Biochemist: The target is the flagella basal body P-ring formation protein FlgA, from Rhodobacterales.

Target sequence: MQRLVLLCLAAFLAAPPARAGTVVPARPIRGQSILTAGDLTLSDADTPGALSSIEEAVGKEAKVTLYTGRPILVNQIGEPALVERNQLVRMTYADGRLSITAEGRALDRAGVGEEVRVMNLTSRQVVTGQVTPRGGVMVAR

Starting nanobody, numbered sequentially: QVQLVETGGGLVQPGGSLRLSCTASGFIFSMAAMTWYRQAPGKQRELVAVISPSGSIANYTDSVRGRFTISRDNTKNMVYLQMNSLKPEDTAVYYCNVLLDNSWGQGTQVTVSS

Structural biologist: All structures here are computed, and each change's effect is inferred from how a prediction model rates the interface, with nothing measured.

Biochemist: The first round makes P53D in the nanobody's CDR2 and L100A in CDR3. What happens?

Structural biologist: The variant is predicted to bind worse. A rigid proline becomes an acid and a leucine is trimmed, but neither design docks convincingly, so there are no reliable contacts to compare. The starting nanobody remains the parent sequence, the best so far, on which each round builds.

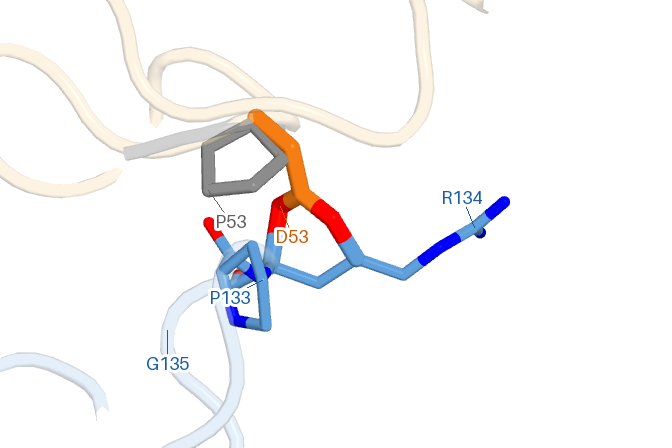
P53D near target Pro133, Arg134 and Gly135, with the old binder laid onto the new pose, the old side chain gray, the new one orange and target residues blue. The close-ups each come from a single predicted structure, whose polar contacts are dashed; only those that persist from model to model count as bonds in the text.

Biochemist: What about A32N in CDR1 with L99M in CDR3?

Structural biologist: Predicted affinity is lower. One change adds a polar amide and the other a more flexible hydrophobic chain, yet the placement on FlgA stays uncertain. Neither is kept.

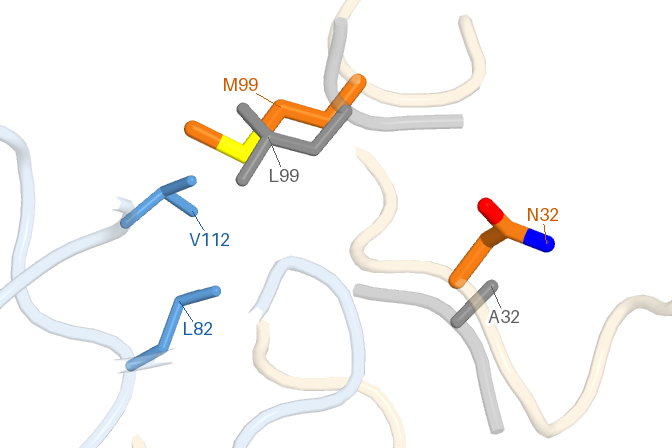
L99M and A32N, with target Leu82 and Val112.

Biochemist: Next come M31Y in CDR1, and V50R and N59T in CDR2.

Structural biologist: That combination is inferior by the score. It brings an aromatic ring, a positive charge and a small hydroxyl side chain, but no credible binding geometry to tell their effects apart. The parent sequence stays.

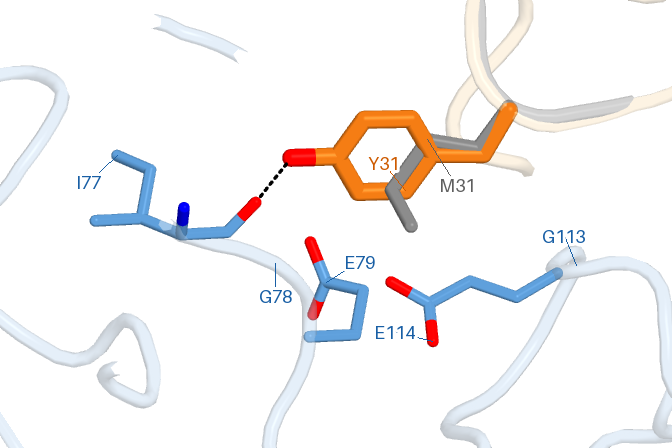
M31Y with target Ile77, Glu79 and Glu114, the old binder laid onto the new pose.

Biochemist: And I57T in CDR2 with N102D in CDR3?

Structural biologist: The predicted effect is negative, so both are dropped. Each makes its position more polar at roughly the same size. With the docking still unresolved, I can't tie that to any contact.

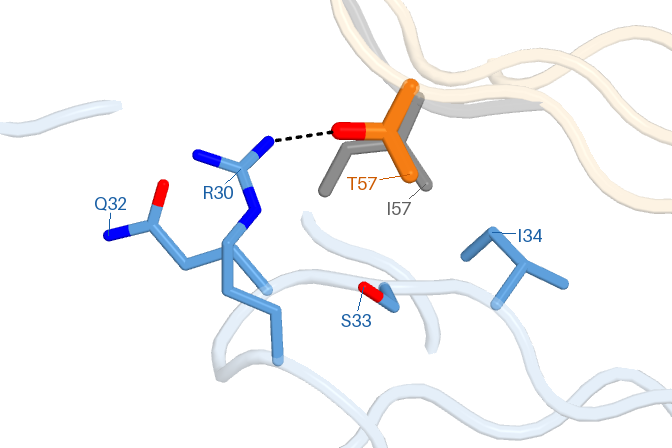
I57T with target Arg30, Gln32, Ser33 and Ile34, the old binder laid onto the new pose.

Biochemist: How do P53A, I57G and L99I fare together?

Structural biologist: They underperform in silico and are set aside. The first two should loosen CDR2, while the third just moves a side-chain branch in CDR3. No dependable interface emerges to explain the decline.

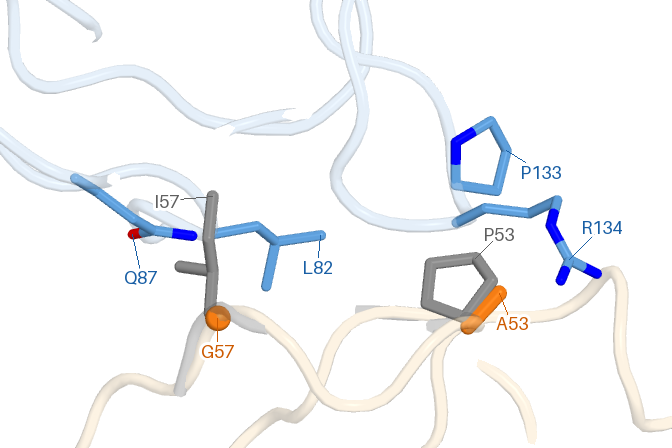
I57G and P53A with target Leu82, Gln87 and Arg134, the old binder laid onto the new pose.

Biochemist: Suppose each loop gets one change: M31L, S56R and L99F.

Structural biologist: This nanobody is predicted to bind worse. Positions 31 and 99 stay hydrophobic and 56 becomes long and cationic, without the model settling on a site. We keep the parent sequence.

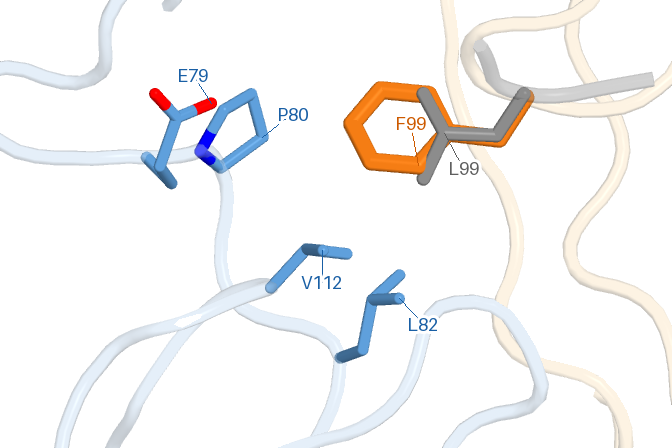
L99F with target Glu79, Pro80, Leu82 and Val112.

Biochemist: What do S52G, P53S and S56G, all in CDR2, do?

Structural biologist: They give a lower predicted affinity and go no further. Adding glycines and removing a proline frees the backbone, which can make a loop costlier to order on binding. That is only a guess, since the complex remains ill defined.

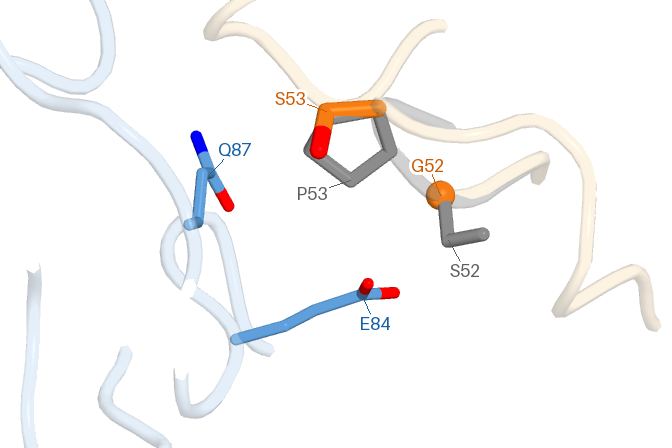
P53S and S52G with target Glu84 and Gln87, the old binder laid onto the new pose.

Biochemist: What about P53A and I57G again, this time without L99I?

Structural biologist: The pair is inferior by the score and is discarded. The earlier decline therefore doesn't require L99I, though with no trustworthy pose I can't separate the two CDR2 changes.

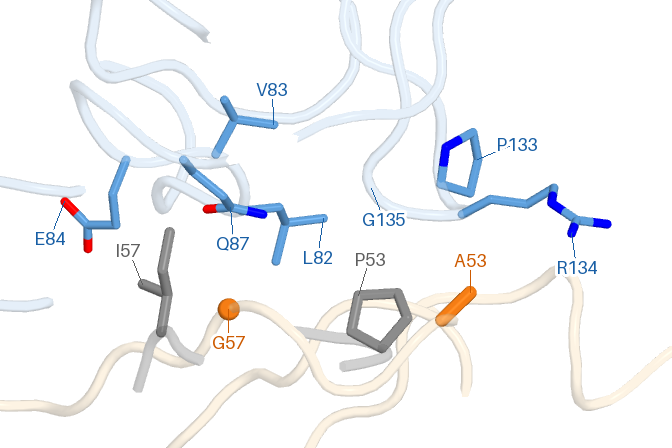
I57G and P53A with target Leu82, Val83, Glu84 and Arg134.

Biochemist: Then M31W with N59K?

Structural biologist: Their predicted effect is negative. A large indole in CDR1 and a positive charge in CDR2 leave the orientation undetermined, so contacts offer no explanation. The starting design is still the parent sequence.

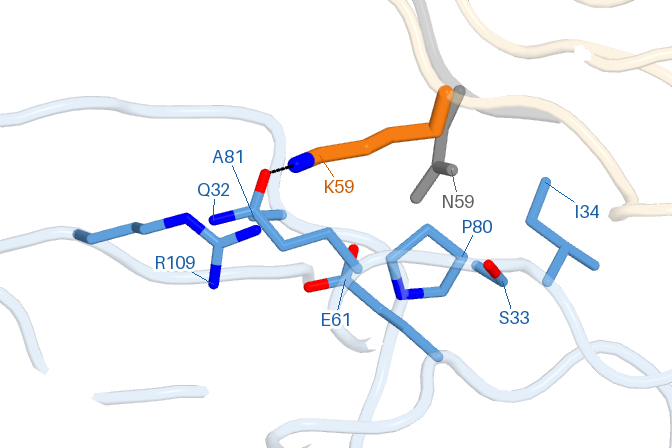
N59K with target Ile34, Glu61, Pro80 and Arg109.

Biochemist: And M31E with L100W?

Structural biologist: This variant is predicted to bind far better, and it becomes the parent sequence. There is now a confident pose, in which the nanobody's Glu31 lies against target Arg134 and forms a salt bridge, something the uncharged methionine could not do. Trp100 in CDR3 makes no consistent contact with FlgA. The charge pair is the tempting explanation, but the changes arrive together, and the tryptophan could act indirectly on the loop's shape.

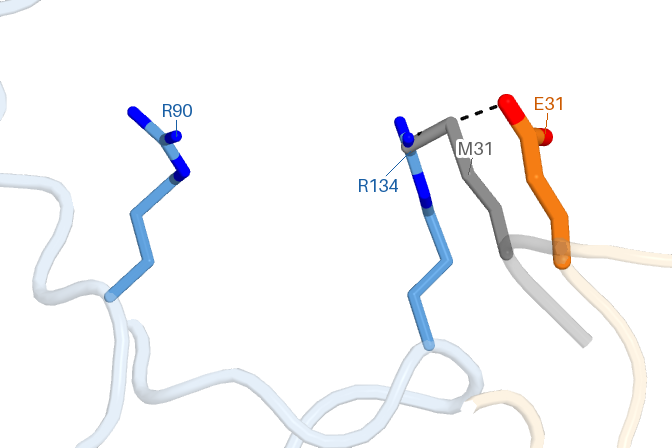
M31E with target Arg90 and Arg134.

Biochemist: On that background, what do S56A, I57L and N59R do?

Structural biologist: Predicted affinity is far lower, and all three are dropped. In the parent sequence, Ser56 grazes target Gln87, Ile57 rests on target Leu82, Val83 and Glu84, and Asn59 sits against target Ile34. The variant no longer docks reliably. A long, positive arginine may fit poorly at 59, near target Arg109, but this round doesn't isolate it.

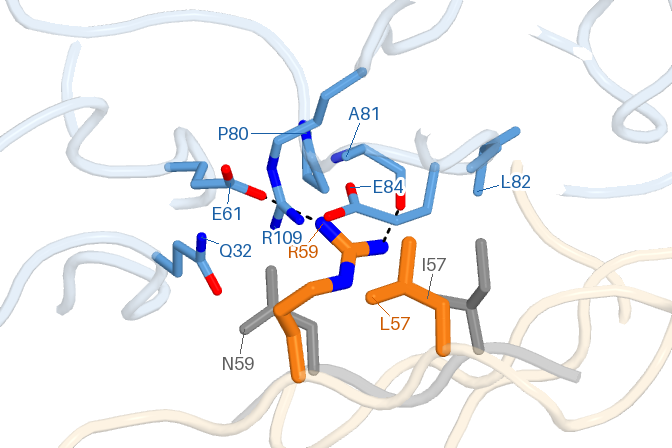
N59R and I57L with target Glu61, Leu82, Glu84 and Arg109.

Biochemist: Next is E31R with N59Y.

Structural biologist: It underperforms in silico by a wide margin, so the parent sequence stands. The defined pose disappears. Reversing the charge at 31 would turn attraction to target Arg134 into repulsion, and tyrosine may be too bulky where Asn59 meets target Ile34. Either could be responsible.

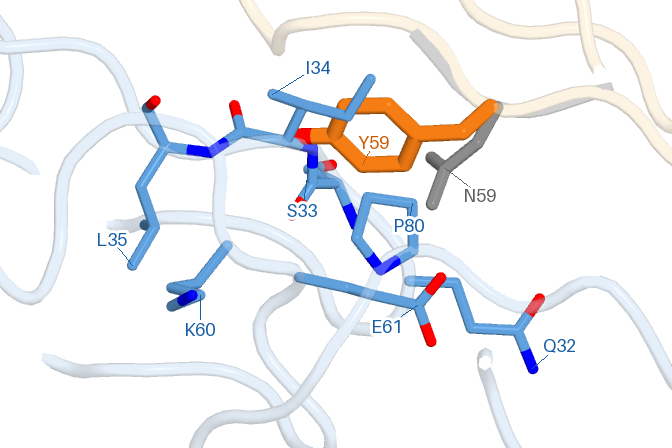
N59Y with target Ile34, Glu61 and Pro80, the variant laid onto the earlier design's pose.

Biochemist: How about two smaller side chains, E31T and I57A?

Structural biologist: The predicted effect is strongly negative, and neither is retained. Threonine can't form the salt bridge to target Arg134, and alanine offers much less surface to target Leu82, Val83 and Glu84. Weakening two anchors at once may be why the model loses its hold on the pose.

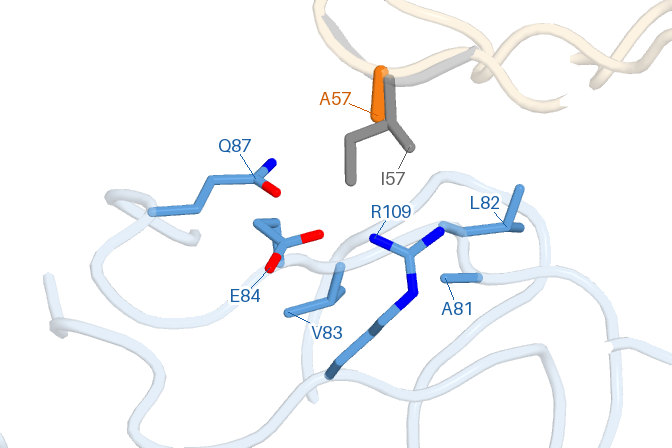
I57A with target Leu82, Val83 and Glu84, the variant laid onto the earlier design's pose.

Biochemist: What happens with S56G, I57L and N59T?

Structural biologist: This set is superior by the score, and all three join Glu31 and Trp100 in the parent sequence. Leu57 keeps the isoleucine's packing on target Leu82, Val83 and Glu84 and also reaches Ala81. Thr59 still touches target Ile34 and adds a hydrogen bond to Arg109. Position 56 trades a light touch on target Gln87 for one on Glu84, while the nanobody's Asp62 loses a hydrogen bond to target Ser33.

The broader packing and new hydrogen bond plausibly outweigh that loss, though no single change can take the credit. Since leucine is acceptable here, the earlier round containing I57L more likely suffers from N59R or S56A.

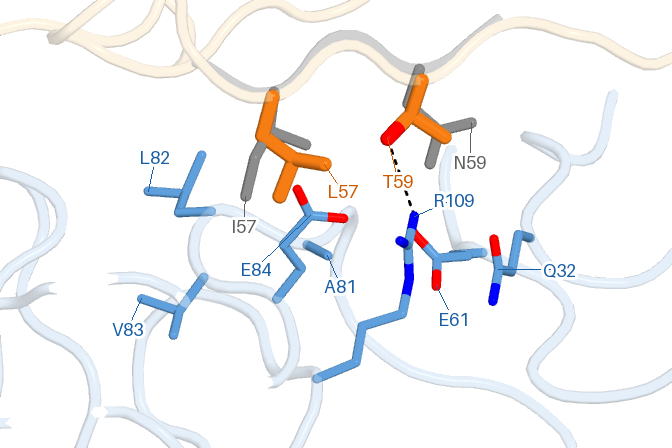
I57L and N59T with target Ala81, Leu82, Val83, Glu84 and Arg109.

Biochemist: From there, what about L57G and T59N?

Structural biologist: The result is predicted to bind far worse, and isn't carried forward. Glycine removes the side chain covering target Ala81 through Glu84, the threonine that bonds to target Arg109 is gone, and the docking turns uncertain. Asn59 is compatible with a confident pose in the previous parent sequence, so I suspect the missing leucine more.

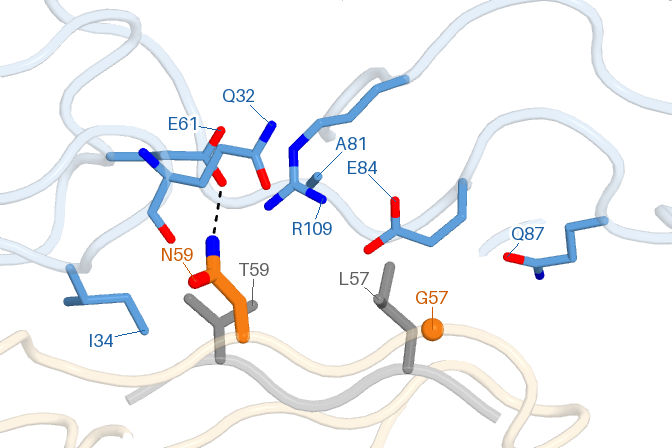
T59N and L57G with target Ile34, Ala81, Glu84 and Arg109.

Biochemist: Consider E31D, V50P and L57P.

Structural biologist: They are far inferior by the score, leaving the parent sequence in place. The shorter Asp31 forms its salt bridge with target Arg90 instead of Arg134. Position 50 shifts from target Pro80 to Leu82, while Pro57 touches the same target residues as the leucine. The nanobody's Pro53 gains contact with target Gly135, and its Ser54 and Gly56 backbone hydrogen-bond to target Gln87. However, framework Asp62 loses its packing and backbone hydrogen bond with target Arg30.

With gains as well as losses, the contacts don't fully explain so large a fall. The prolines may strain the backbone, or the Arg134 and Arg30 interactions may matter more than their replacements.

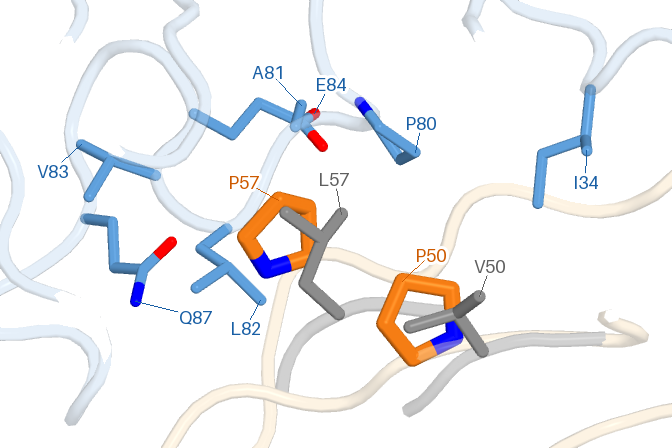
L57P and V50P with target Pro80, Ala81, Leu82, Val83 and Glu84.

Biochemist: And E31R paired with S52F?

Structural biologist: Predicted affinity drops steeply, and both are rejected. No convincing pose survives. Arginine would again oppose target Arg134, and a phenyl ring may crowd the spot where little Ser52 meets target Leu82. Both variants carrying Arg31 fare badly, consistent with charge repulsion, although each has a second change.

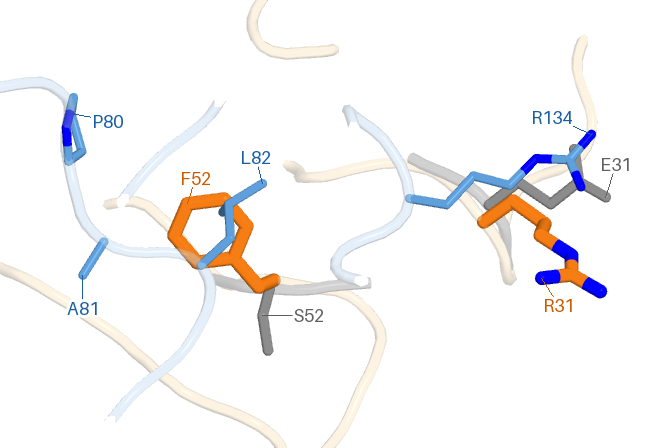
E31R and S52F with target Pro80, Leu82 and Arg134, the variant laid onto the earlier design's pose.

Biochemist: What about S52D, P53Q and T59N?

Structural biologist: They underperform heavily in silico and are not kept. In the parent sequence, Ser52 packs against target Leu82, Pro53 against Arg134, and Thr59 against Ile34 while bonding to Arg109. The variant has no reliable placement despite retaining Glu31. Possible causes are a charge beside the hydrophobic leucine, a less rigid loop and the loss of the threonine's hydrogen bond.

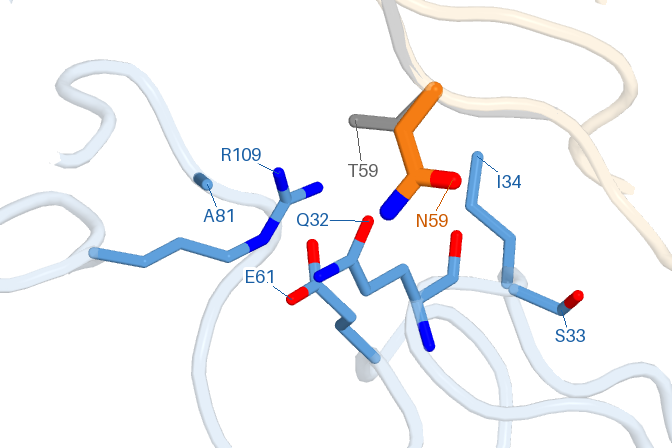
T59N with target Ile34, Glu61 and Arg109, the variant laid onto the earlier design's pose.

Biochemist: Which design comes out best overall?

Structural biologist: The one carrying M31E, S56G, I57L, N59T and L100W. It is predicted to bind far better than the start, with a confidently modelled interface.

Its sequence: QVQLVETGGGLVQPGGSLRLSCTASGFIFSEAAMTWYRQAPGKQRELVAVISPSGGLATYTDSVRGRFTISRDNTKNMVYLQMNSLKPEDTAVYYCNVLWDNSWGQGTQVTVSS

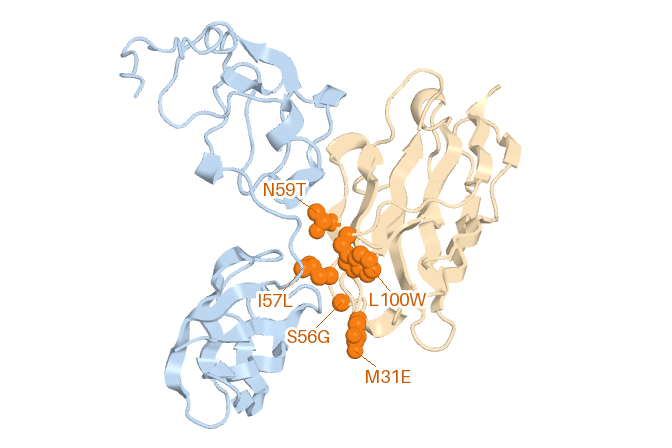
The whole final complex, with the target pale blue, the binder pale orange and side chains that differ from the start as orange spheres.

Biochemist: So what does FlgA want from a binder?

Structural biologist: The predictions favor an interface carried by CDR1, CDR2 and the neighboring framework. They favor glutamate at nanobody position 31, with the charge and reach to pair with target Arg134, against which Pro53 also packs. The target's loop from Pro80 to Glu84 suits a substantial aliphatic side chain such as leucine at 57, with Val50 on Pro80 and the small Ala33 and Ser52 against Leu82. At 59, a compact threonine can both touch target Ile34 and hydrogen-bond to Arg109.

In the framework, Leu47, Thr61 and Glu46 cover target Ile34 and Thr36, and Tyr60 makes a backbone-to-backbone hydrogen bond with Ile34. Asp62 forms a salt bridge with target Arg30. Arg65 hydrogen-bonds to target Ser33 and the Gly31 backbone, despite lying near the like charge of Arg30. These framework positions are never varied, so their importance rests on the modelled contacts alone, and the roles of Gly56 and Trp100 remain unclear.

The predictions argue against a positive charge at 31, glycine or alanine at 57, bulky side chains at 59, bulk or charge at 52, and new prolines in CDR2. Each of those appears only alongside other changes, so treat them as cautions drawn from combinations.